# Tuning an antibody against an MbcA/ParS/Xre antitoxin

The target is an MbcA/ParS/Xre antitoxin family protein from Pseudomonadaceae, possibly just one domain of it.

Target sequence: MGSADGYLSAAMSLQASEVFCRLVETLDALLELYEGDLEGALRWLTAPNVVLANERPVELLATEAGTRAVQQAIHAIEYGLPV

The binder is an antibody Fv, with a heavy chain (HC) and a light chain (LC).

Starting design: VH: QVQLPESGPRLVKPSETLSLTCSVSGESINTIHQHWTWIRQHPGKGLEWIGNINYSGITLYSPSLKTRLTISIDTSKNQFYLRLNSATAADTAVYYCARVGLGYDRQHGLYYYIDVWGQGTTVTVSS VL: DIVMTQSPLSLPVTPGEPASISCRSSQSLVDGNYYLNLDWYLQKPGQSPQLLIYLVSKRASGVPDRFSGSGSGTYFTLKISRVEAEDVGVYYCMQLSVYPYTFGQGTKVEIK

Computed backbone of the complex, before any changes:
């Protein structure tokens, strides 16, 4: 893979970069709770969640408001409310 | 060895505020894997969960007490607190603070358990 | 709120005999990403409660293997295969699956 492919990757849209960063941050938080079990963390991200109006958390990361909702659900787990 | 002694007044007058302190020793309360809880034990009725607080101050309250209840934390003092406003005789109980562990099991997922309890302090609400 | 109903409320026992305590929830404890988070606690006379069983069936550290838990859905059971004098006290089930968290009324186990 040459330098031209690296430059094409760097031309990713700002929106795609923002969504990717939100996904990474969310996944990092979940992996800490799931003790490194990526499969478990991904199941949480992709399953409909009742506290999120039966939306899939991963789909909510497309917007800043949806990401805040997902982060609130993770915080609920942290203070003893299973979601 | 982790200990959670409760302290505060043993007698509270009706309509006044019930205030308790839990002093955690043997570990820091500033940890992501632990939550801190208040539980009370009524004469003849058994145990009732009051609420939880985490290291960052996020709370979860029993709905029956929510309008009168404040739980707070001071990580610099390694303490967390219970305030219950407008006390009535129904608030007479033994009050426990306790540690809630958060665990993960590959088969069962995330789970909670209450593994360290304080000794309990009796609070009587009476004239 | 989920009501946890224990039976019996009083259980006189003879040392060496088995004992069984049941706990029923008013609705299923299964939740989306979490399964059954049901615990058993023992409060010995004059002491604070102590964790005995978590996740329906797992023994806490230091708990003898004569204690076992089982159940699913809305019915859960704690069994003591051979009761010892030190097992006296009040046993509580607690569900931590569905907010708000709730305890059973307690079962007092005492020597007859």
């Amino acid at each position: 893979m040459g330098s031209a492919d690296g430059y094409l990757s760097a031309a990713m849209s700002l929106q795609a970069s923002e969504v990717f960063c939100r996904l990474v941050e969310t996944l990092d938080a979940l992996l800490e709770l799931y003790e490194g079990d990526l499969e478990g963390a991904l199941r949480w991200l992709t399953a409909p969640n009742v506290v999120l109006a039966n939306e899939r958390p991963v789909e909510l990361l497309a917007t800043e408001a949806g990401t805040r909702a997902v982060q609130q659900a993770i915080h609920a787990i942290e203070y003893g409310l299973p979601v | 060895q982790v200990q959670l002694p409760e302290s505060g007044p043993r007698l509270v007058k009706p309509s006044e505020t019930l205030s308790l302190t839990c002093s955690v020793s043997g570990e820091s309360i500033n940890t992501i894997h632990q939550h801190w809880t208040w539980i009370r034990q009524h004469p003849g009725k058994g145990l009732e969960w009051i609420g939880n607080i985490n290291y960052s101050g996020i709370t979860l309250y029993s709905p029956s007490l929510k309008t009168r209840l404040t739980i707070s934390i001071d990580t610099s003092k390694n303490q967390f607190y219970l305030r219950l406003n407008s006390a009535t005789a129904a608030d007479t109980a033994v009050y426990y603070c306790a540690r809630v562990g958060l665990g993960y099991d590959r088969q069962h997922g995330l789970y909670y358990y209450i593994d360290v309890w304080g000794q309990g302090t009796t609070v009587t609400v009476s004239s | 709120d989920i009501v946890m109903t224990q039976s019996p409320l009083s259980l006189p026992v003879t040392p060496g005999e088995p004992a069984s305590i049941s706990c029923r929830s008013s609705q299923s404890l299964v939740d989306g990403n979490y399964y059954l988070n049901l615990d058993w606690y023992l409060q010995k006379p004059g002491q604070s409660p102590q964790l005995l069983i978590y996740l329906v069936s797992k023994r806490a550290s230091g708990v003898p293997d004569r204690f076992s838990g089982s159940g699913s859905g809305t019915y859960f059971t704690l069994k003591i295969s051979r009761v010892e004098a030190e097992d006296v006290g009040v046993y509580y089930c607690m569900q931590l699956s569905v907010y708000p968290y709730t305890f059973g009324q307690g079962t007092k186990v005492e020597i007859k």

The site joins a largely helical stretch, Glu32 to Asn49, with the target's C-terminal end, Ile77 to Val83. Numbering is sequential along each chain, and binder residues always carry HC or LC. All structures and binding outcomes here come from computation, not measurement. Each trial modifies the best design so far, called the parent.

## Trial 1: HC Asn52

Given tyrosine in place of HC Asn52, predicted binding drops. The asparagine only grazes target Tyr79 and Gly80, and the variant cannot be placed reliably. A large ring may not fit here.

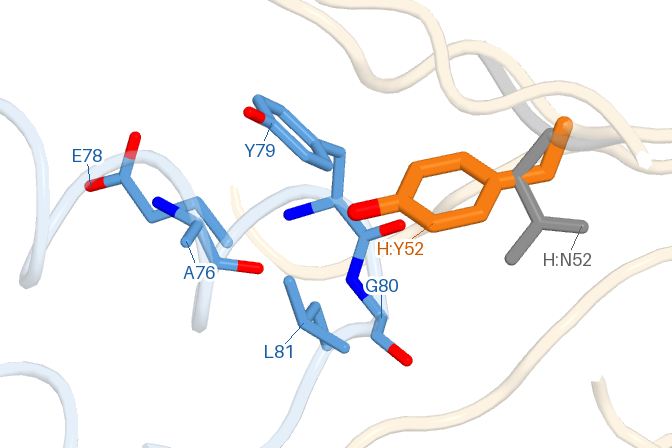
Tyrosine in place of HC Asn52, overlaid on the parent's pose near target Tyr79 and Gly80, with the old side chain gray, the new orange and the target blue. Dashes in these pictures mark polar contacts in a single prediction; the discussion ignores those that don't recur across predictions.

## Trial 2: HC Tyr112

The mutant with glutamate in place of HC Tyr112 shows diminished predicted binding. The tyrosine hydrogen-bonds to the backbone of target Ile77 and rests against Gly80 and Pro82. The variant's pose is uncertain, but glutamate offers neither a flat ring nor a hydrogen-bond donor.

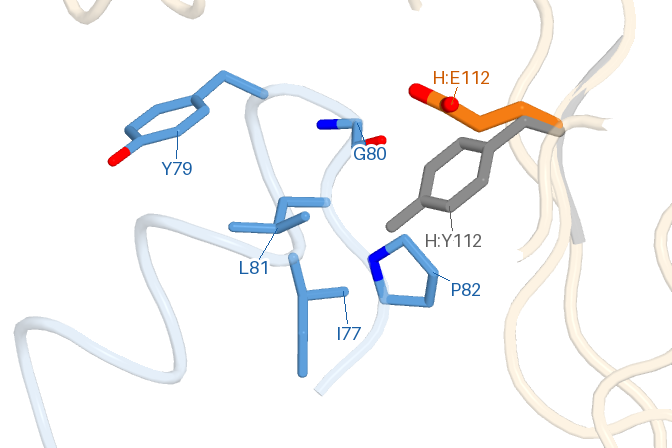
Glutamate in place of HC Tyr112, overlaid near target Ile77, Gly80 and Pro82.

## Trial 3: HC His35

Phenylalanine in place of HC His35 is predicted to enhance affinity greatly over the parent. The histidine touches target Glu78 and Tyr79 and hydrogen-bonds to their backbone. Phenylalanine gives up those bonds and packs against Tyr79 and Gly80. Meanwhile, LC Tyr35 gains target Val83, and LC Tyr34 loses Pro82.

A nonpolar ring probably suits this surface better, since burying a polar one costs its bonds to water. This variant becomes the parent.

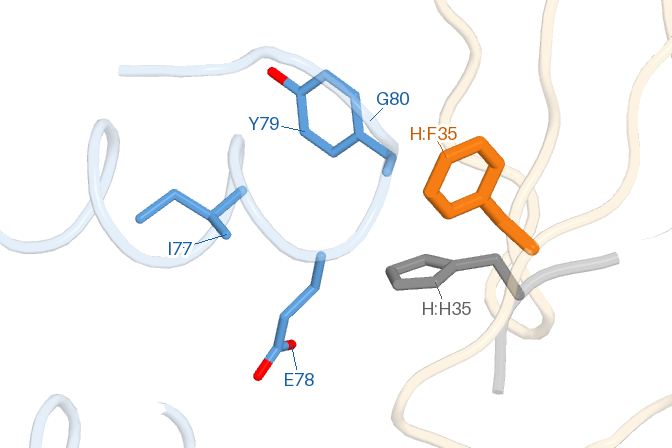
Phenylalanine in place of HC His35, beside target Glu78, Tyr79 and Gly80.

## Trial 4: HC Ser56

Leucine in place of HC Ser56 renders the binder far less sticky in the prediction. The serine has no lasting target contact, and the variant has no dependable pose, so contacts do not explain the loss.

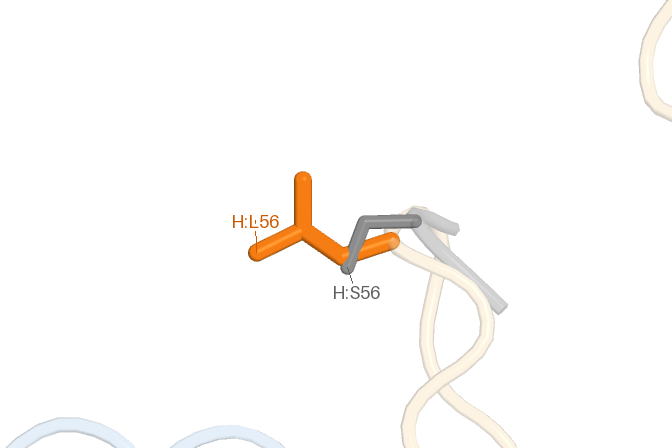
Leucine in place of HC Ser56, overlaid on the parent's pose, with no target residue close enough to draw.

## Trial 5: HC Leu110 and LC Tyr99

With valine in place of HC Leu110 and isoleucine in place of LC Tyr99, the predicted hold loosens sharply. The leucine lies against target Leu33, Tyr34 and Ile77, and the tyrosine against Leu81. No clear binding arrangement emerges. Both smaller side chains may fall short of their hydrophobic partners, though either could be responsible.

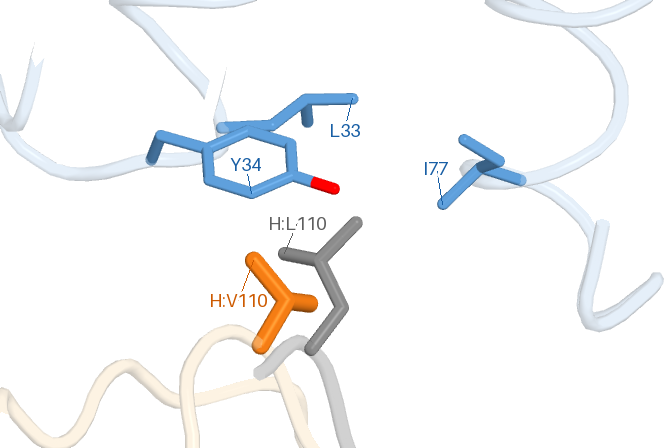
Valine in place of HC Leu110, overlaid near target Leu33, Tyr34 and Ile77.

## Trial 6: HC Leu102

Given aspartate in place of HC Leu102, predicted binding drops steeply. The leucine meets target Ile77, while the variant's placement is unresolved. A charge against this hydrocarbon surface would shed water without finding a partner.

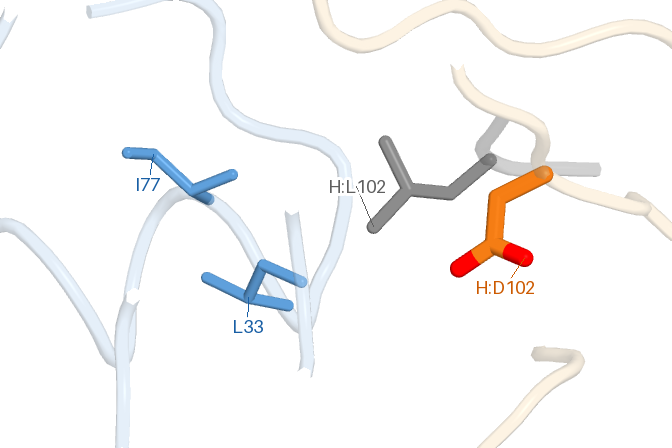
Aspartate in place of HC Leu102, near target Leu33 and Ile77.

## Trial 7: HC Tyr112 and LC Tyr101

The mutant with aspartate in place of HC Tyr112 and tryptophan in place of LC Tyr101 shows greatly diminished predicted binding. In this parent, HC Tyr112 covers target Gly80 to Pro82 and hydrogen-bonds to the backbone of Ile77 and Leu81. LC Tyr101 bonds to the Gly80 backbone. The variant lacks both hydroxyls and has no reliable pose. This agrees with trial 2, although the tryptophan may contribute.

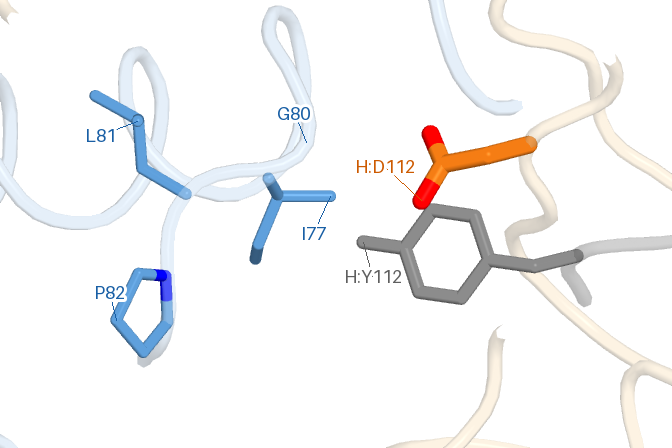
Aspartate in place of HC Tyr112, near target Ile77, Gly80, Leu81 and Pro82.

## Trial 8: HC Tyr104 and HC Arg106

Phenylalanine in place of HC Tyr104, with lysine in place of HC Arg106, is predicted to reduce affinity greatly. The tyrosine packs against target Tyr34, Glu35 and Asp37, and hydrogen-bonds to Asp37. The arginine forms salt bridges with Asp37 and Glu39. The variant's pose is doubtful. Ring and charge both survive, so this acidic patch may need the hydroxyl, arginine's broad guanidinium group, or both.

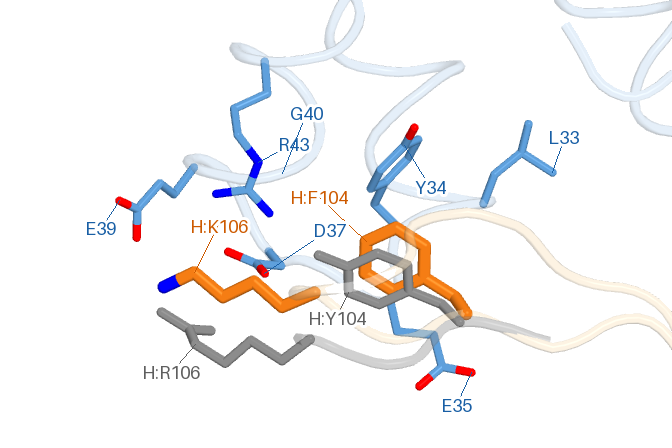
Phenylalanine and lysine in place of HC Tyr104 and HC Arg106, overlaid near target Tyr34, Asp37 and Glu39.

## Trial 9: HC Asn54

Methionine in place of HC Asn54 makes the modelled binder far less sticky. The asparagine sits against target Tyr79, and the variant cannot be positioned with confidence. A longer side chain may crowd that ring.

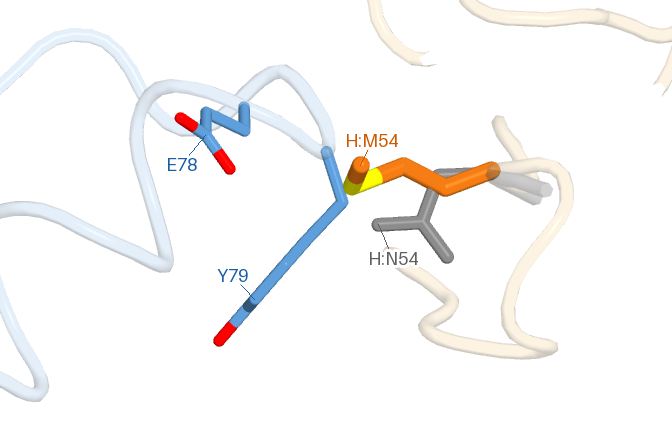
Methionine in place of HC Asn54, overlaid near target Glu78 and Tyr79.

## Trial 10: HC Phe35 and LC Asn33

With tyrosine in place of HC Phe35 and histidine in place of LC Asn33, the predicted hold loosens greatly. The phenylalanine contacts target Tyr79 and Gly80, while the asparagine touches Val83 and hydrogen-bonds to its backbone. No trustworthy pose results. A poorly tolerated hydroxyl would fit the nonpolar preference inferred in trial 3, but the LC replacement could equally be the cause.

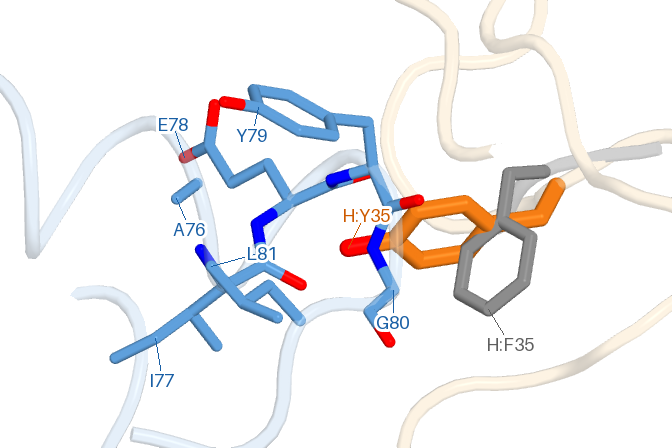
Tyrosine in place of HC Phe35, overlaid near target Tyr79 and Gly80.

## Trial 11: HC Tyr104 and HC Tyr112

Given histidine in place of HC Tyr104 and glycine in place of HC Tyr112, predicted binding drops sharply. These tyrosines pack and hydrogen-bond on different parts of the target, around Asp37 and from Ile77 to Pro82. The new pose is uncertain. Histidine shortens one side chain and glycine removes the other, plausibly weakening both attachments.

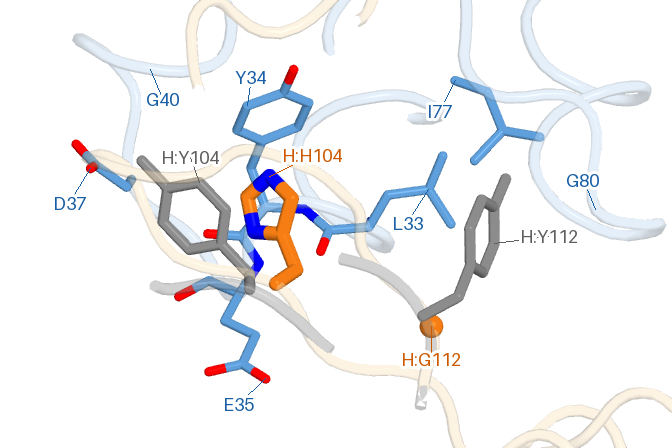
Histidine and glycine in place of HC Tyr104 and HC Tyr112, overlaid near target Tyr34, Asp37, Ile77 and Gly80.

## Trial 12: HC Tyr104 and LC Asn33

The mutant with histidine in place of HC Tyr104 and aspartate in place of LC Asn33 shows greatly diminished predicted binding. The parent residues hydrogen-bond to target Asp37 and the Val83 backbone, respectively, and the variant finds no convincing pose. Histidine may not reach Asp37, and aspartate could be repelled by the terminal carboxylate of Val83. Neither replacement is tested alone.

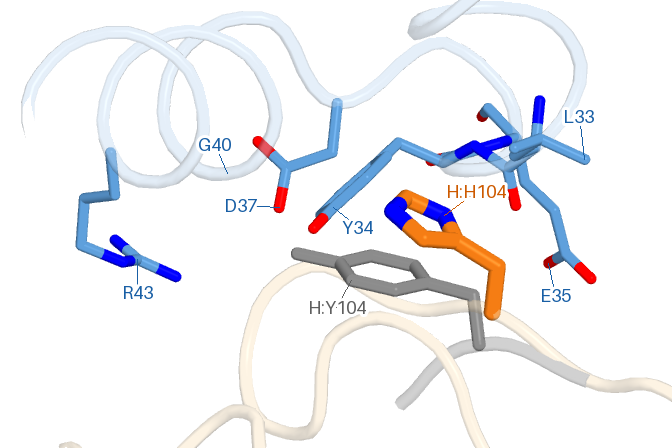
Histidine in place of HC Tyr104, overlaid near target Tyr34, Glu35 and Asp37.

## Trial 13: HC Ile32 and LC Gly32

Lysine in place of HC Ile32, with isoleucine in place of LC Gly32, is predicted to enhance affinity over the parent. HC Ile32 only brushes target Glu32, and neither the glycine nor the new residues make a steady contact. Contacts therefore leave the gain unexplained. Longer-range attraction between lysine and the acidic surface is possible, but neither replacement can be credited alone. Both are carried forward.

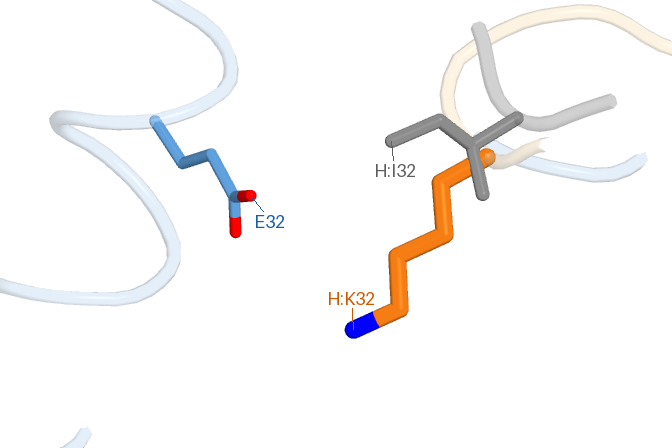
Lysine in place of HC Ile32, near target Glu32.

## Trial 14: LC Ser97

Aspartate in place of LC Ser97 renders the binder stickier in the prediction. Both residues scarcely reach target Pro82, and the differences lie elsewhere. LC Ile32 now packs against target Arg43 and Ala47, and LC Tyr34 takes over contact with Pro82 from LC Tyr35. The aspartate may act indirectly, by repositioning the neighboring CDR-L1 loop. This variant becomes the parent.

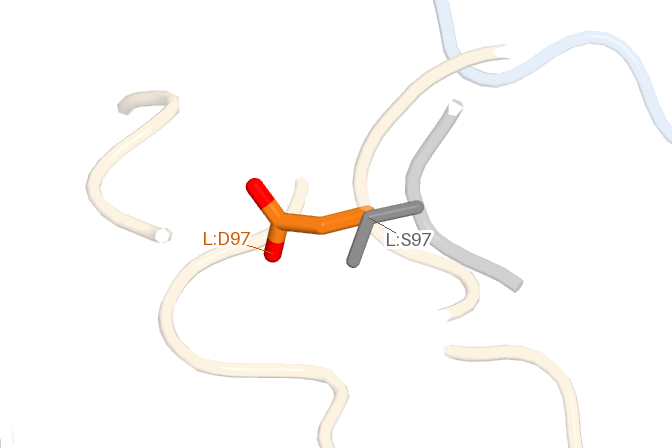
Aspartate in place of LC Ser97, with no target residue close enough to draw.

## Trial 15: HC His33 and LC Tyr34

With valine in place of HC His33 and leucine in place of LC Tyr34, the predicted hold loosens markedly. The histidine contacts target Glu32. The tyrosine covers Pro82 and Val83 and hydrogen-bonds to the Val83 backbone. The variant's pose is unclear, but neither new side chain can form hydrogen bonds, and either loss could matter.

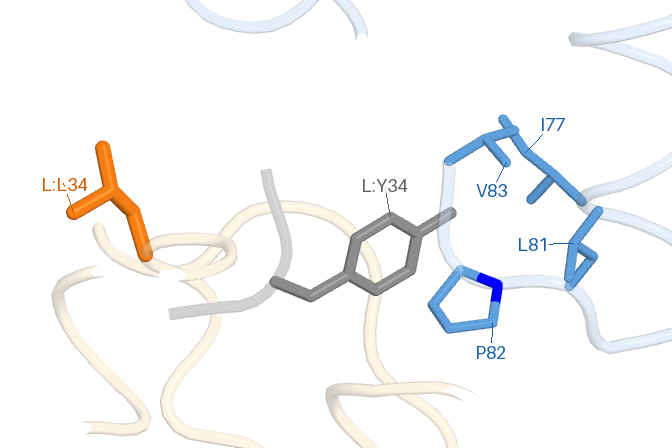
Leucine in place of LC Tyr34, overlaid near target Pro82 and Val83.

## Trial 16: HC Leu60

Given valine in place of HC Leu60, predicted binding drops steeply. Leucine spans target Tyr79, Gly80 and Leu81, whereas valine keeps only Leu81. A new contact between LC Tyr101 and target Pro82 does not compensate. Both side chains are hydrophobic, so reach and shape probably make the difference.

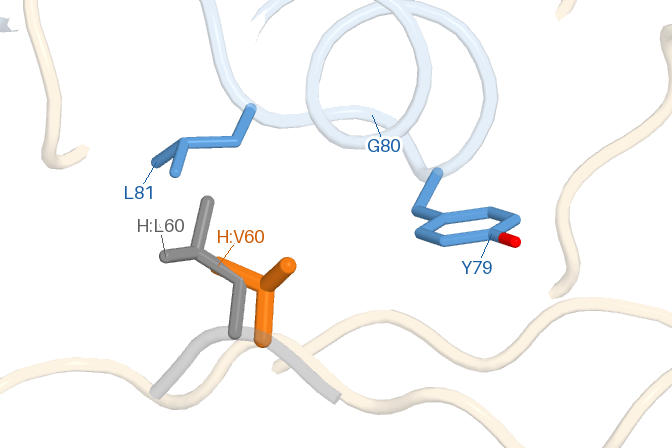
Valine in place of HC Leu60, near target Tyr79, Gly80 and Leu81.

## Trial 17: LC Tyr34

The mutant with asparagine in place of LC Tyr34 shows diminished predicted binding. The packing against target Pro82 and Val83 disappears, along with the backbone hydrogen bond. LC Ile32 also leaves target Arg43 and Ala47, while LC Tyr101 gains Pro82. Taken with trial 15, this suggests the position needs tyrosine's combination of ring, length and hydroxyl.

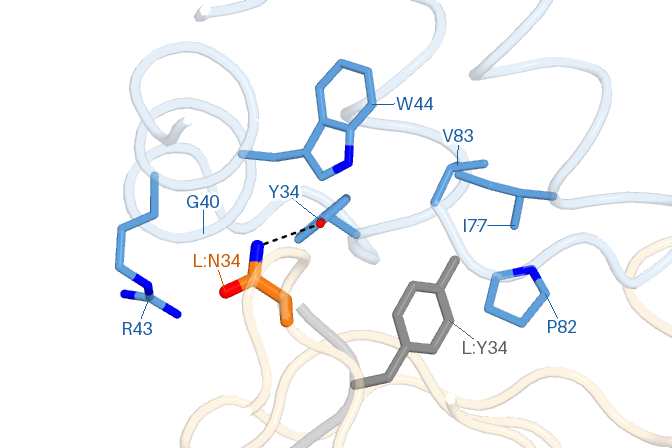
Asparagine in place of LC Tyr34, near target Trp44, Pro82 and Val83.

## Trial 18: LC Lys58

Valine in place of LC Lys58 is predicted to reduce affinity greatly relative to the parent. Neither residue has a steady target contact. LC Ile32 again loses target Arg43 and Ala47, and LC Tyr101 gains Pro82. The effect may be indirect, but these shifts do not explain its size.

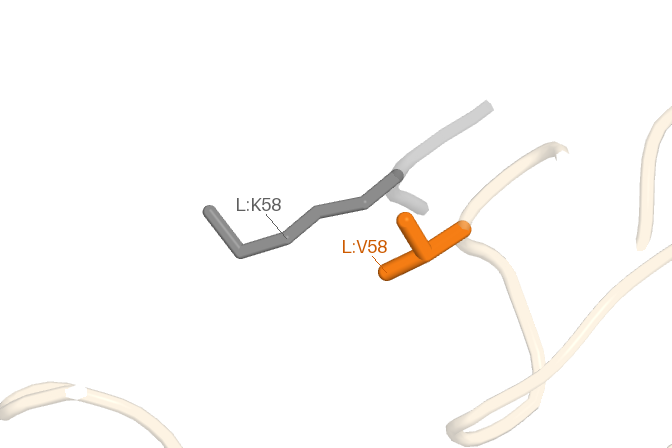
Valine in place of LC Lys58, with no target residue close enough to draw.

## The resulting design

The best design comes from trial 14 and carries HC Lys32, HC Phe35, LC Ile32 and LC Asp97. It is predicted to bind far better than the starting design, with a confidently modelled interface.

Final design: VH: QVQLPESGPRLVKPSETLSLTCSVSGESINTKHQFWTWIRQHPGKGLEWIGNINYSGITLYSPSLKTRLTISIDTSKNQFYLRLNSATAADTAVYYCARVGLGYDRQHGLYYYIDVWGQGTTVTVSS VL: DIVMTQSPLSLPVTPGEPASISCRSSQSLVDINYYLNLDWYLQKPGQSPQLLIYLVSKRASGVPDRFSGSGSGTYFTLKISRVEAEDVGVYYCMQLDVYPYTFGQGTKVEIK

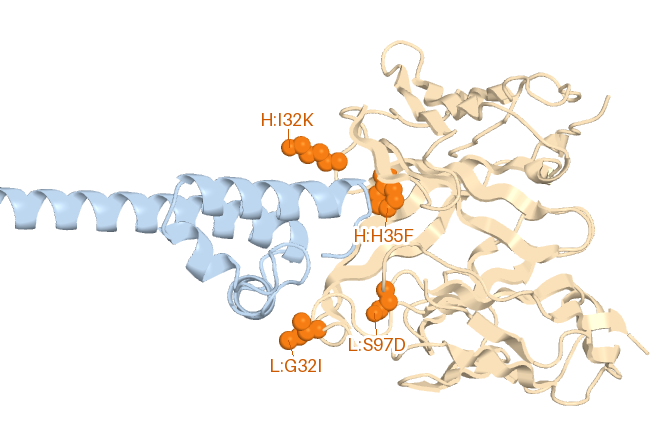
The final complex, with the target pale blue, the binder pale orange and side chains that differ from the start as orange spheres.

## What this target wants

The predictions favor close packing along the target's C-terminal end. Around Tyr79 and Gly80, that means a nonpolar ring in HC Phe35, the reach of HC Leu60, and compact side chains in HC Asn52 and HC Asn54. HC Tyr112 and LC Tyr34 pair ring packing with hydrogen bonds to the target backbone, and LC Tyr101 adds another such bond.

The hydrophobic patch at target Leu33, Tyr34 and Ile77 appears to suit HC Leu102 and HC Leu110, while Asp37 pairs with the hydroxyl of HC Tyr104 and the charge of HC Arg106. Support for HC Tyr104, HC Arg106, HC Leu110 and LC Tyr101 comes from contacts and paired replacements only. At the edge, LC Asp97 is favored, possibly because it helps seat LC Ile32 against target Arg43 and Ala47.

The predictions argue against acids at HC positions 102 and 112, shortening the side chains that pack against the target, and adding bulk at HC positions 52, 54 and 56. They also favor keeping LC Lys58, which matters despite having no steady contact with the target.